Target, a stress-response A/B barrel domain-containing protein from Aspergillaceae: MPVYHVVLFRLKQGVTPAQLANWTKISQAMVGQIPGLRSLKTNPPLPISVPRAKGFDMGLVAILDKKEDVAVYAAHPAHLEVHKLREELCEDTLAYDLEFEE

Starting design, an 88-residue minibinder: GLEVDPNDSPDVLAEKGLRLFERARRPAADLTRPDLSRDARRARIAAIVYFMNLNLEIIEEIDRRGEGVRSMSRRGRRIYRFLADVFA

The two are predicted to dock like this:
């Protein structure tokens, strides 16, 4: 049963497009490095969503093969590098893990 | 050991959580090895899941306490934030 790992981020003041581009690059690079990580996509909200986005400036959706893979993802060295940058760039996060039948 | 103890302070719980996370790091890093057999890979995954689930129990206990986070030292709060957020 795949898991959709959903995260919304509020960015700190002064985060630059270059910082976001680098963070996006290393986040996407986790696919292929972390076993069980099928795909990962991250972007700002579409303009139509912004009035209702509650101040969240970036979104991430990852697909994991099964619920046990969430713990593997969290502890993996590639994710720890991404997490360090997230701590630098983000003021707040909101996260959900959603399990589905295939 | 590293289990939740009801008598542990929030700072002690945070330090246990950090040690549990450190225990998960080696098997997690081992998963990058191309030469791991299927059984060896499965064993690493099981170890990571075990230690990280104990880590979640610690975070849940700190959260359950009404002033758990507020009573922590600066170091304890930094550890707590890291452990809670690493799953995001």
């Amino acid at each position: 049963m795949p898991v959709y790992h959903v995260v919304l981020f509020r960015l700190k003041q002064g985060v630059t497009p270059a910082q976001l581009a680098n963070w996006t690059k290393i986040s996407q690079a986790m696919v292929g490095q972390i076993p069980g990580l099928r795909s990962l996509k991250t972007n700002p909200p579409l303009p139509i969503s912004v009035p209702r986005a509650k101040g969240f400036d970036m979104g991430l959706v990852a697909i994991l093969d099964k619920k046990e893979d969430v713990a593997v993802y969290a502890a993996h060295p590639a994710h720890l590098e991404v997490h360090k940058l997230r701590e630098e760039l983000c003021e707040d996060t909101l996260a959900y893990d959603l399990e589905f039948e295939e | 050991g590293l289990e939740v103890d009801p008598n542990d302070s929030p700072d002690v719980l945070a330090e246990k959580g950090l040690r549990l996370f450190e225990r998960a790091r080696r098997p997690a890093a081992d998963l990058t090895r191309p030469d791991l057999s299927r059984d060896a890979r499965r064993a690493r995954i099981a170890a990571i899941v075990y230690f990280m689930n104990l880590n979640l129990e610690i975070i849940e206990e700190i959260d359950r306490r009404g002033e758990g986070v507020r009573s922590m030292s600066r170091r304890g709060r930094r550890i707590y934030r890291f452990l809670a957020d690493v799953f995001a």

The site centred on a mostly helical stretch of the target, where Ala71, Val72, Ala74 and Ala75 formed a patch of small nonpolar side chains. From the binder's first helix, Phe21 lay against target Ala75 and Leu80, Ala28 against Ala75, and Leu31 against the loop residue Pro35. The second helix set Ile45 and Ile48 on target Val72, Val49 on Glu68, and Met52 on Ala71 and Ala75.

In the binder's fourth helix and tail, Phe82 met target His83, while Val86 and Phe87 met Ala74. Backbone hydrogen bonds linked binder Asp85 to target Arg86, and binder Ala88 to His5 on a target strand. All structures and changes in binding described here came from a computational model assessing predicted interfaces, and none was measured.

## Candidate 1: V86K

Relative to the starting design, which was the first incumbent, V86K was predicted to be highly detrimental to binding. Binder Val86, in the fourth helix, had rested on target Ala74, and the lysine variant could not be placed reliably. A long, charged side chain probably suited this spot poorly, since a methyl group offers nothing to offset the cost of burying a charge.

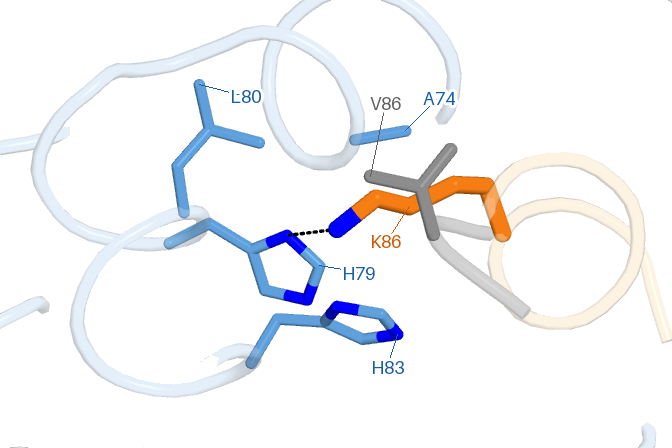
V86K, with the old side chain in gray, the new one in orange, and target Ala74, His79, Leu80 and His83 in blue. Only one of the repeated predictions is pictured each time, with dashes for its possible hydrogen bonds; the text follows the consensus of the predictions, so the two can differ.

## Candidate 2: A29F/A88E

The modelled interaction between the target and the A29F/A88E variant suffered badly. Binder Ala29, in the first helix, had only grazed target Pro77, and the terminal Ala88 had made the backbone hydrogen bond to target His5. No trustworthy complex emerged. The ring may have crowded Pro77, or the glutamate may have unsettled the tail, but the effects could not be separated.

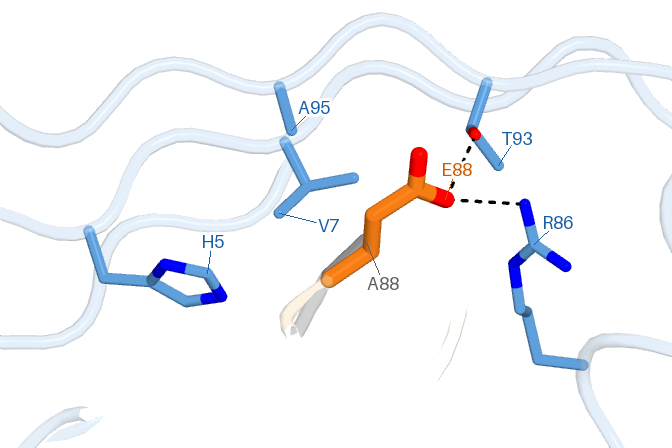
A88E, shown with target His5, Val7, Arg86, Thr93 and Ala95.

## Candidate 3: V86Y

Carrying V86Y, the binder was expected to interact far more weakly than the incumbent. Where valine had touched target Ala74, tyrosine left the binding geometry uncertain. Because an uncharged ring fared poorly just as lysine had, limited room at binder position 86 seemed a better explanation than charge alone.

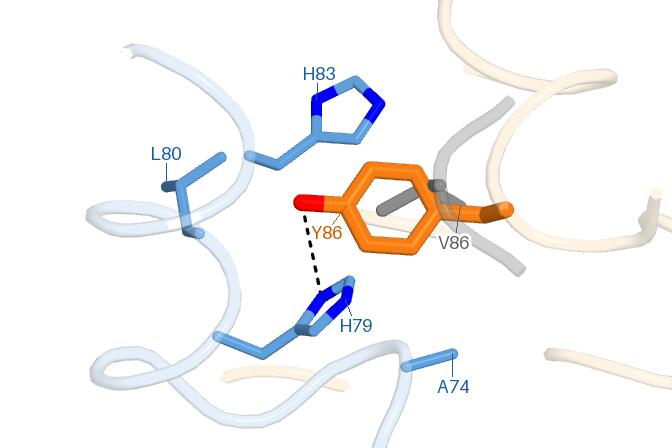
V86Y, shown with target Ala74, His79, Leu80 and His83.

## Candidate 4: V49P

V49P gave a binder predicted to be much tighter than the incumbent. In the second helix, Val49 had reached only target Glu68, whereas proline also lay against Ala71 and Val72. Elsewhere, binder Arg25 gained contact with target Leu80, Thr32 with Pro77, and Ile48 with Ala71.

Proline lacks a backbone NH and often bends a helix. Here its compact ring, perhaps with a small bend, may have let the first two helices settle more fully onto the target. V49P was carried forward in the new incumbent.

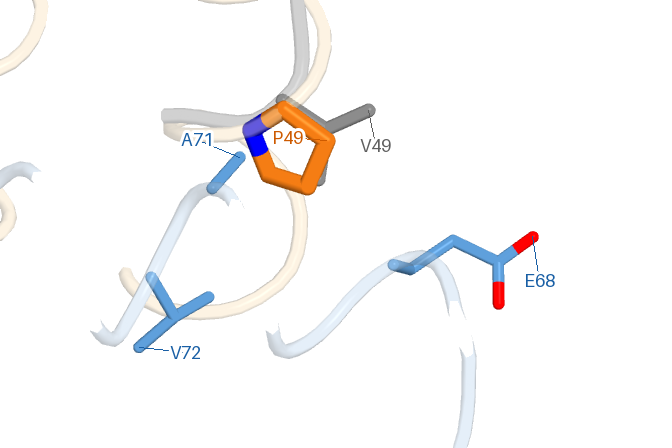
V49P, shown with target Glu68, Ala71 and Val72.

## Candidate 5: P49V/F87Y

Against the incumbent, P49V/F87Y lost on predicted binding. Restoring valine left binder position 49 touching only target Glu68. In the tail, Phe87 had by now covered target Val70, Ala71 and Ala74, of which tyrosine kept just Ala74. Binder Ile45 moved from target Pro35 to Val72, and Ile48 lost Ala71. Removing the proline plausibly explained the decline, so the effect of the added hydroxyl remained unknown.

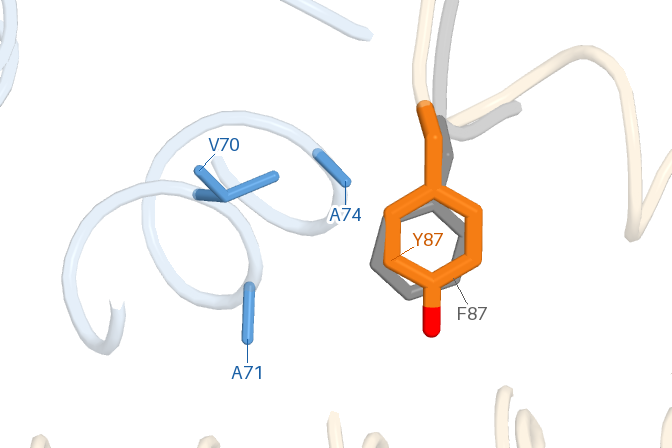
F87Y, shown with target Val70, Ala71 and Ala74.

## Candidate 6: A46G/M52F

A46G/M52F was computed to be severely detrimental relative to the incumbent. Both positions lay in the binder's second helix, where Ala46 had made no lasting target contact and Met52 had covered target Ala71 and Ala75. The variant had no dependable placement. Glycine may have loosened the helix, or the rigid ring may have fitted less well than flexible methionine.

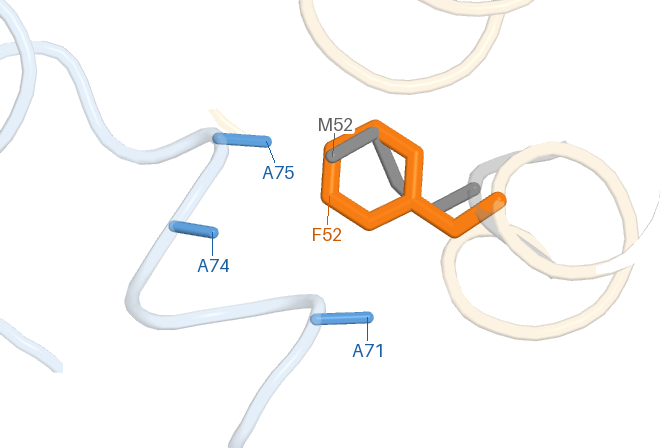
M52F, shown with target Ala71, Ala74 and Ala75.

## Candidate 7: A28H/A29N

With A28H/A29N, the predicted interaction suffered greatly. Binder Ala28 had sat on target Ala75, with Ala29 brushing Pro77, and the new contacts could not be established. Larger, more polar side chains may have kept the first helix from approaching this nonpolar surface, though neither edit was tested alone.

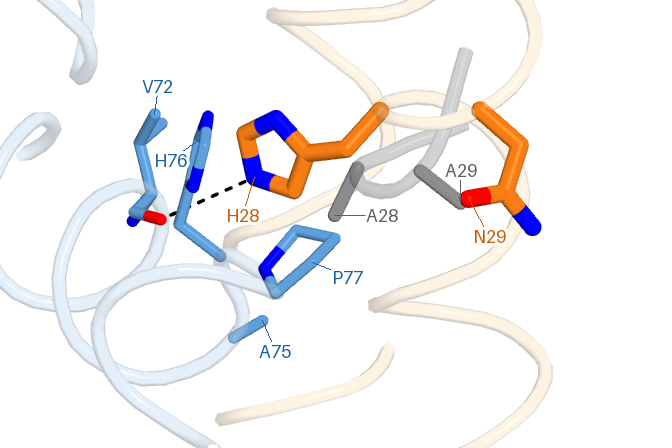
A28H/A29N, shown with target Val72, Ala75, His76 and Pro77.

## Candidate 8: I48V

Carrying I48V, the binder formed a much weaker modelled interaction than the incumbent. Valine, one carbon smaller, still touched target Ala71 and Val72 from the second helix. Elsewhere, binder Leu31 lost target His76, Thr32 lost Pro77 and Ile45 lost Pro35, while Phe21 gained Ala75 and Ala29 gained Pro77. Isoleucine's extra bulk may have held the binder at an angle that let it reach the target's loops.

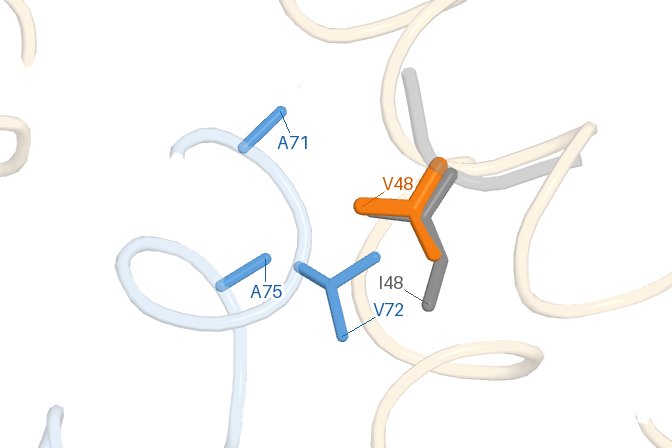
I48V, shown with target Ala71, Val72 and Ala75.

## Candidate 9: M52F/V86M

M52F/V86M gave a binder expected to be far looser than the incumbent. Binder Met52 had lain on target Ala71 and Ala75, while Val86 at this stage only skimmed Ala74, His79, Leu80 and His83. The model could not settle on a bound arrangement. The result fitted the idea of limited room at position 86, but the ring at 52 could equally have been responsible.

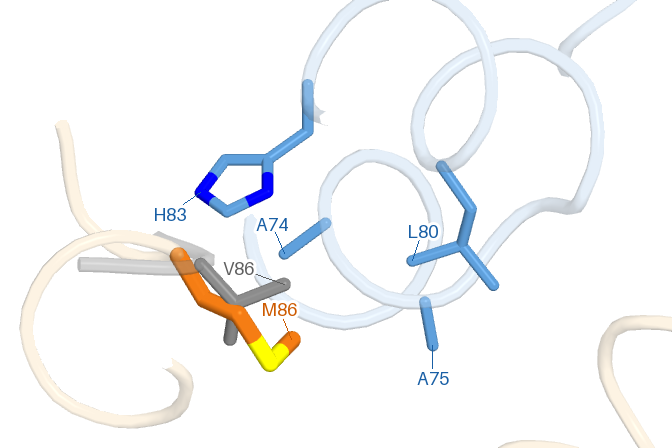
V86M, shown with target Ala74, Ala75, Leu80 and His83.

## Candidate 10: A28L

A28L made the design bind much worse in the prediction. Leucine kept alanine's contact with target Ala75 and extended to His76 and Pro77. Binder Phe21 and Arg25 also picked up target Ala75, and Ile45 picked up Val72. However, binder Leu31 came off target Pro35 and His76, and Thr32 came off Pro77. The larger side chain apparently won its contacts by displacing more useful neighbours in the first helix.

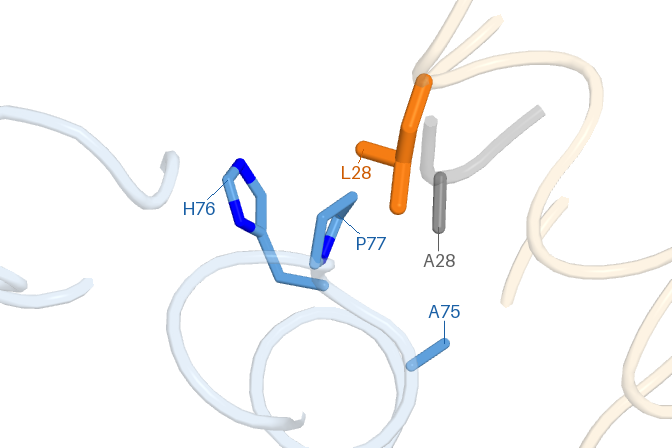
A28L, shown with target Ala75, His76 and Pro77.

## Candidate 11: A24F

Against the incumbent, A24F lost heavily on computed binding. Binder Ala24, in the first helix, had made only glancing contact with target Ala75, and no credible complex was found with phenylalanine. The gap was probably too narrow for a ring.

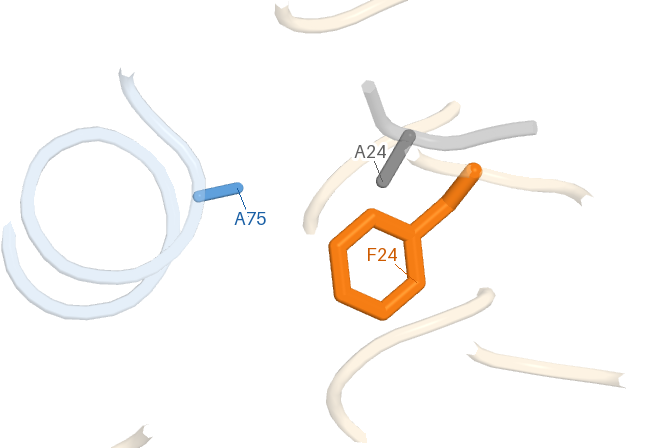
A24F, shown with target Ala75.

## Candidate 12: A24I

A24I was predicted to be strongly detrimental to binding. Replacing the methyl group near target Ala75 with a branched side chain again left the binder's position unresolved. With aromatic and aliphatic replacements both faring poorly, size was the likely problem at binder position 24.

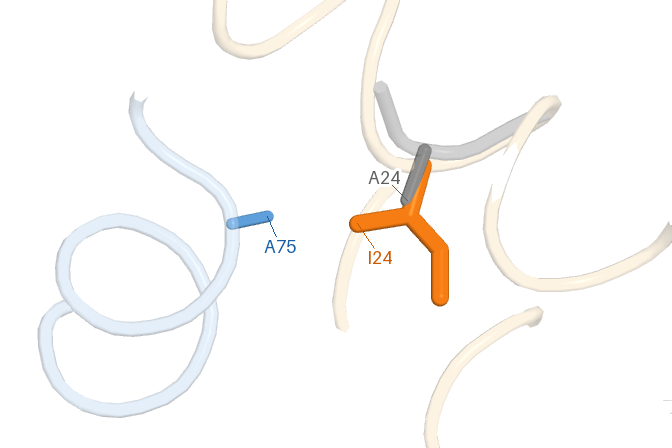
A24I, shown with target Ala75.

## Candidate 13: M52F

The modelled interaction suffered sharply with M52F alone. Phenylalanine kept methionine's contacts with target Ala71 and Ala75 and added Ala74, and binder Phe21 gained Ala75. Meanwhile binder Pro49 lost target Val72, and Phe87 lost Ala71. In this background, the ring seemed to compete with its neighbours for the same small patch.

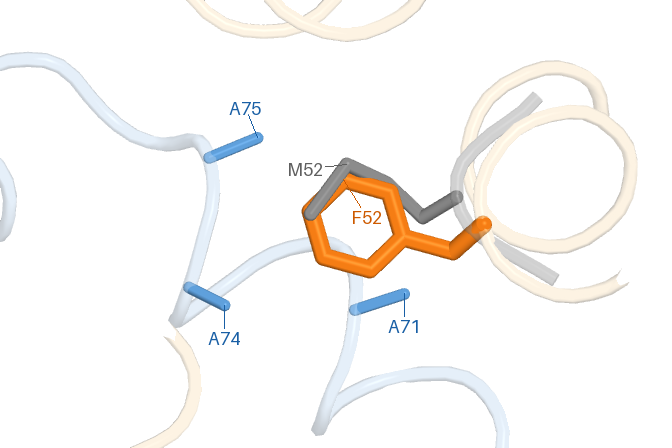
M52F, shown with target Ala71, Ala74 and Ala75.

## Candidate 14: F87W

Carrying F87W, the binder was predicted to interact more strongly than the incumbent. Tryptophan lay on target Val70, Ala71 and Ala74, as phenylalanine had. Binder Phe21 gained target Ala75, and Ile48 lost Ala71. These shifts did not clearly explain the gain, although the broader indole may have covered the nonpolar surface more fully. F87W joined V49P in the incumbent.

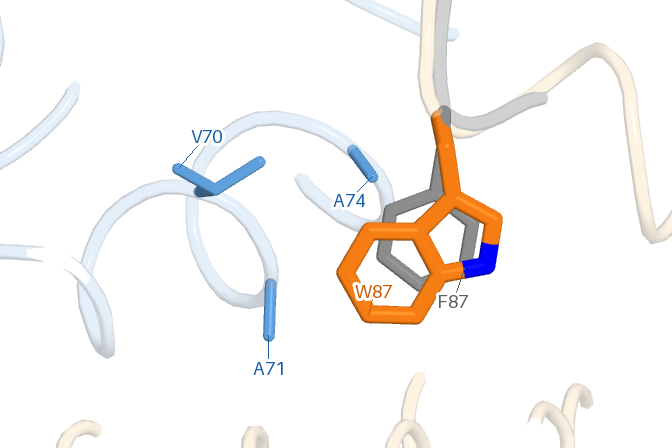
F87W, shown with target Val70, Ala71 and Ala74.

## Candidate 15: D63N

D63N left expected binding about on par with the incumbent. Neither aspartate nor asparagine at this second-helix position touched the target consistently, so the charge probably mattered little. Binder Ile48 regained target Ala71, and Phe21 lost Ala75. The edit was not kept.

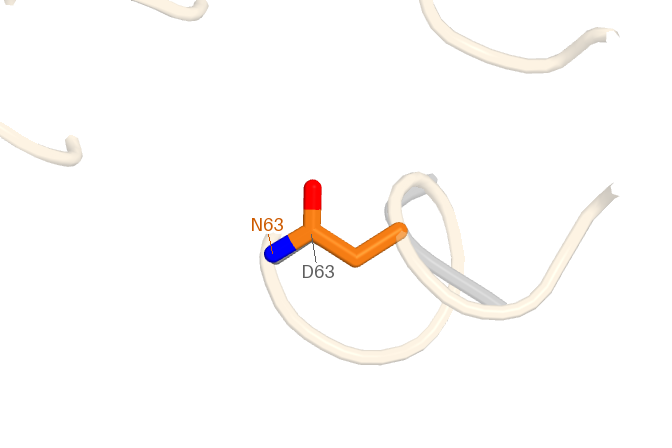
D63N, with no target residue near enough to be drawn.

## Candidate 16: L31K

L31K made the design bind far worse in the model. From the first helix, Leu31 had nestled against the target's loop residues Pro35 and His76, whereas lysine found no stable partner. Binder Thr32 also lost target Pro77, and Ile45 lost Pro35. Leucine appeared to anchor this edge of the interface, where a charged side chain would prefer water.

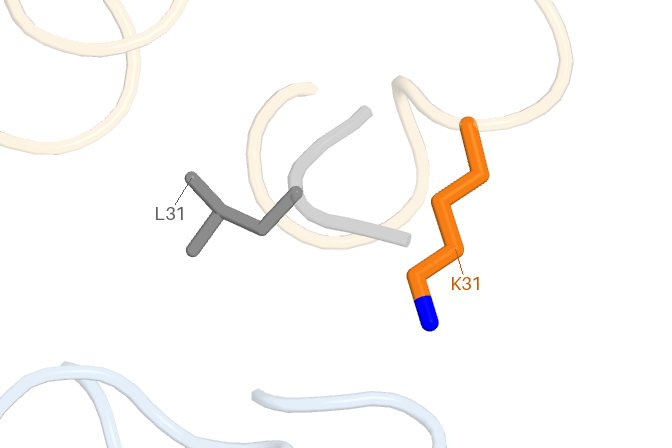
L31K, with the old binder laid onto the new pose and no target residue near enough to be drawn.

## Candidate 17: M52F/N55A

Against the incumbent, M52F/N55A won on predicted binding. Binder Phe52 covered target Ala71 and Ala74, where methionine had covered Ala71 and Ala75. Position 55, a turn along the same helix, had no persistent target contact before or after. Binder Trp87 left target Ala71 and Ala74 and reached the strand residues His5 and Ala95, while Ile48 regained Ala71 and Pro49 lost Val72.

Since M52F alone had been strongly unfavorable, context evidently mattered. Ala55 may have made room for the ring, or Trp87 may have been able to relocate where Phe87 could not. No variant separated these possibilities, and both edits were kept.

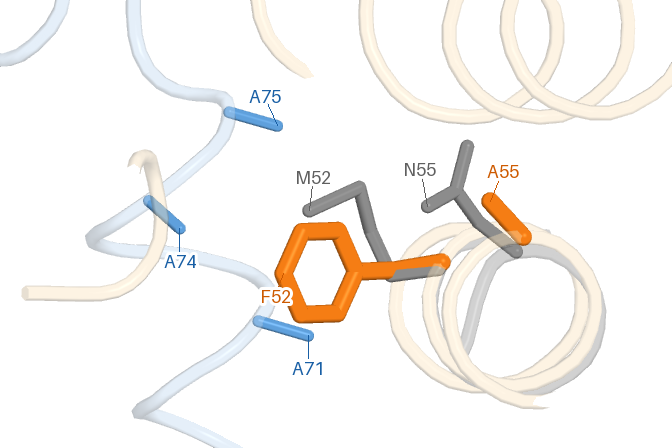
M52F/N55A, shown with target Ala71, Ala74 and Ala75.

## The resulting design

The best design overall carried V49P/M52F/N55A/F87W. It was predicted to bind far better than the start, with a confidently modelled interface.

Final sequence: GLEVDPNDSPDVLAEKGLRLFERARRPAADLTRPDLSRDARRARIAAIPYFFNLALEIIEEIDRRGEGVRSMSRRGRRIYRFLADVWA

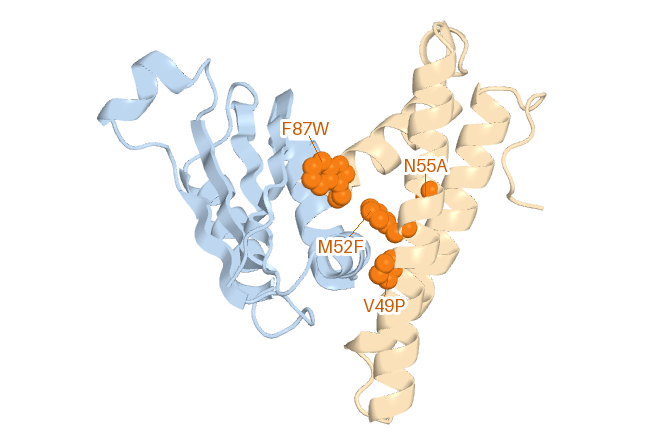
The whole final complex, with the target in pale blue, the binder in pale orange, and the side chains that differ from the start as orange spheres.

## What the target wanted

The predictions favored close nonpolar packing over the target's alanine-rich helix. On the binder's second helix, that meant isoleucine at 48 and proline at 49 against target Ala71 and its neighbours. Position 52 suited methionine, with phenylalanine favored only alongside Ala55 and Trp87. At one edge, hydrophobic Leu31 and Ile45, together with Thr32, held the target's Pro35, His76 and Pro77 region. At the other, the large aromatic Trp87 spanned target His5, Val70, Ala95 and Asp97. Binder Phe21 and Arg25 on target Leu80, Phe82 and Val86 on His83, and the backbone hydrogen bonds of binder Asp85 and Ala88 completed the interface.

The predictions also favored keeping alanine at binder positions 24 and 28 and a compact valine at 86. They disfavored added bulk at those positions, lysine at 31 and a shorter side chain at 48. Extra contacts at an edited residue were no guarantee of better predicted binding when its neighbours lost their own.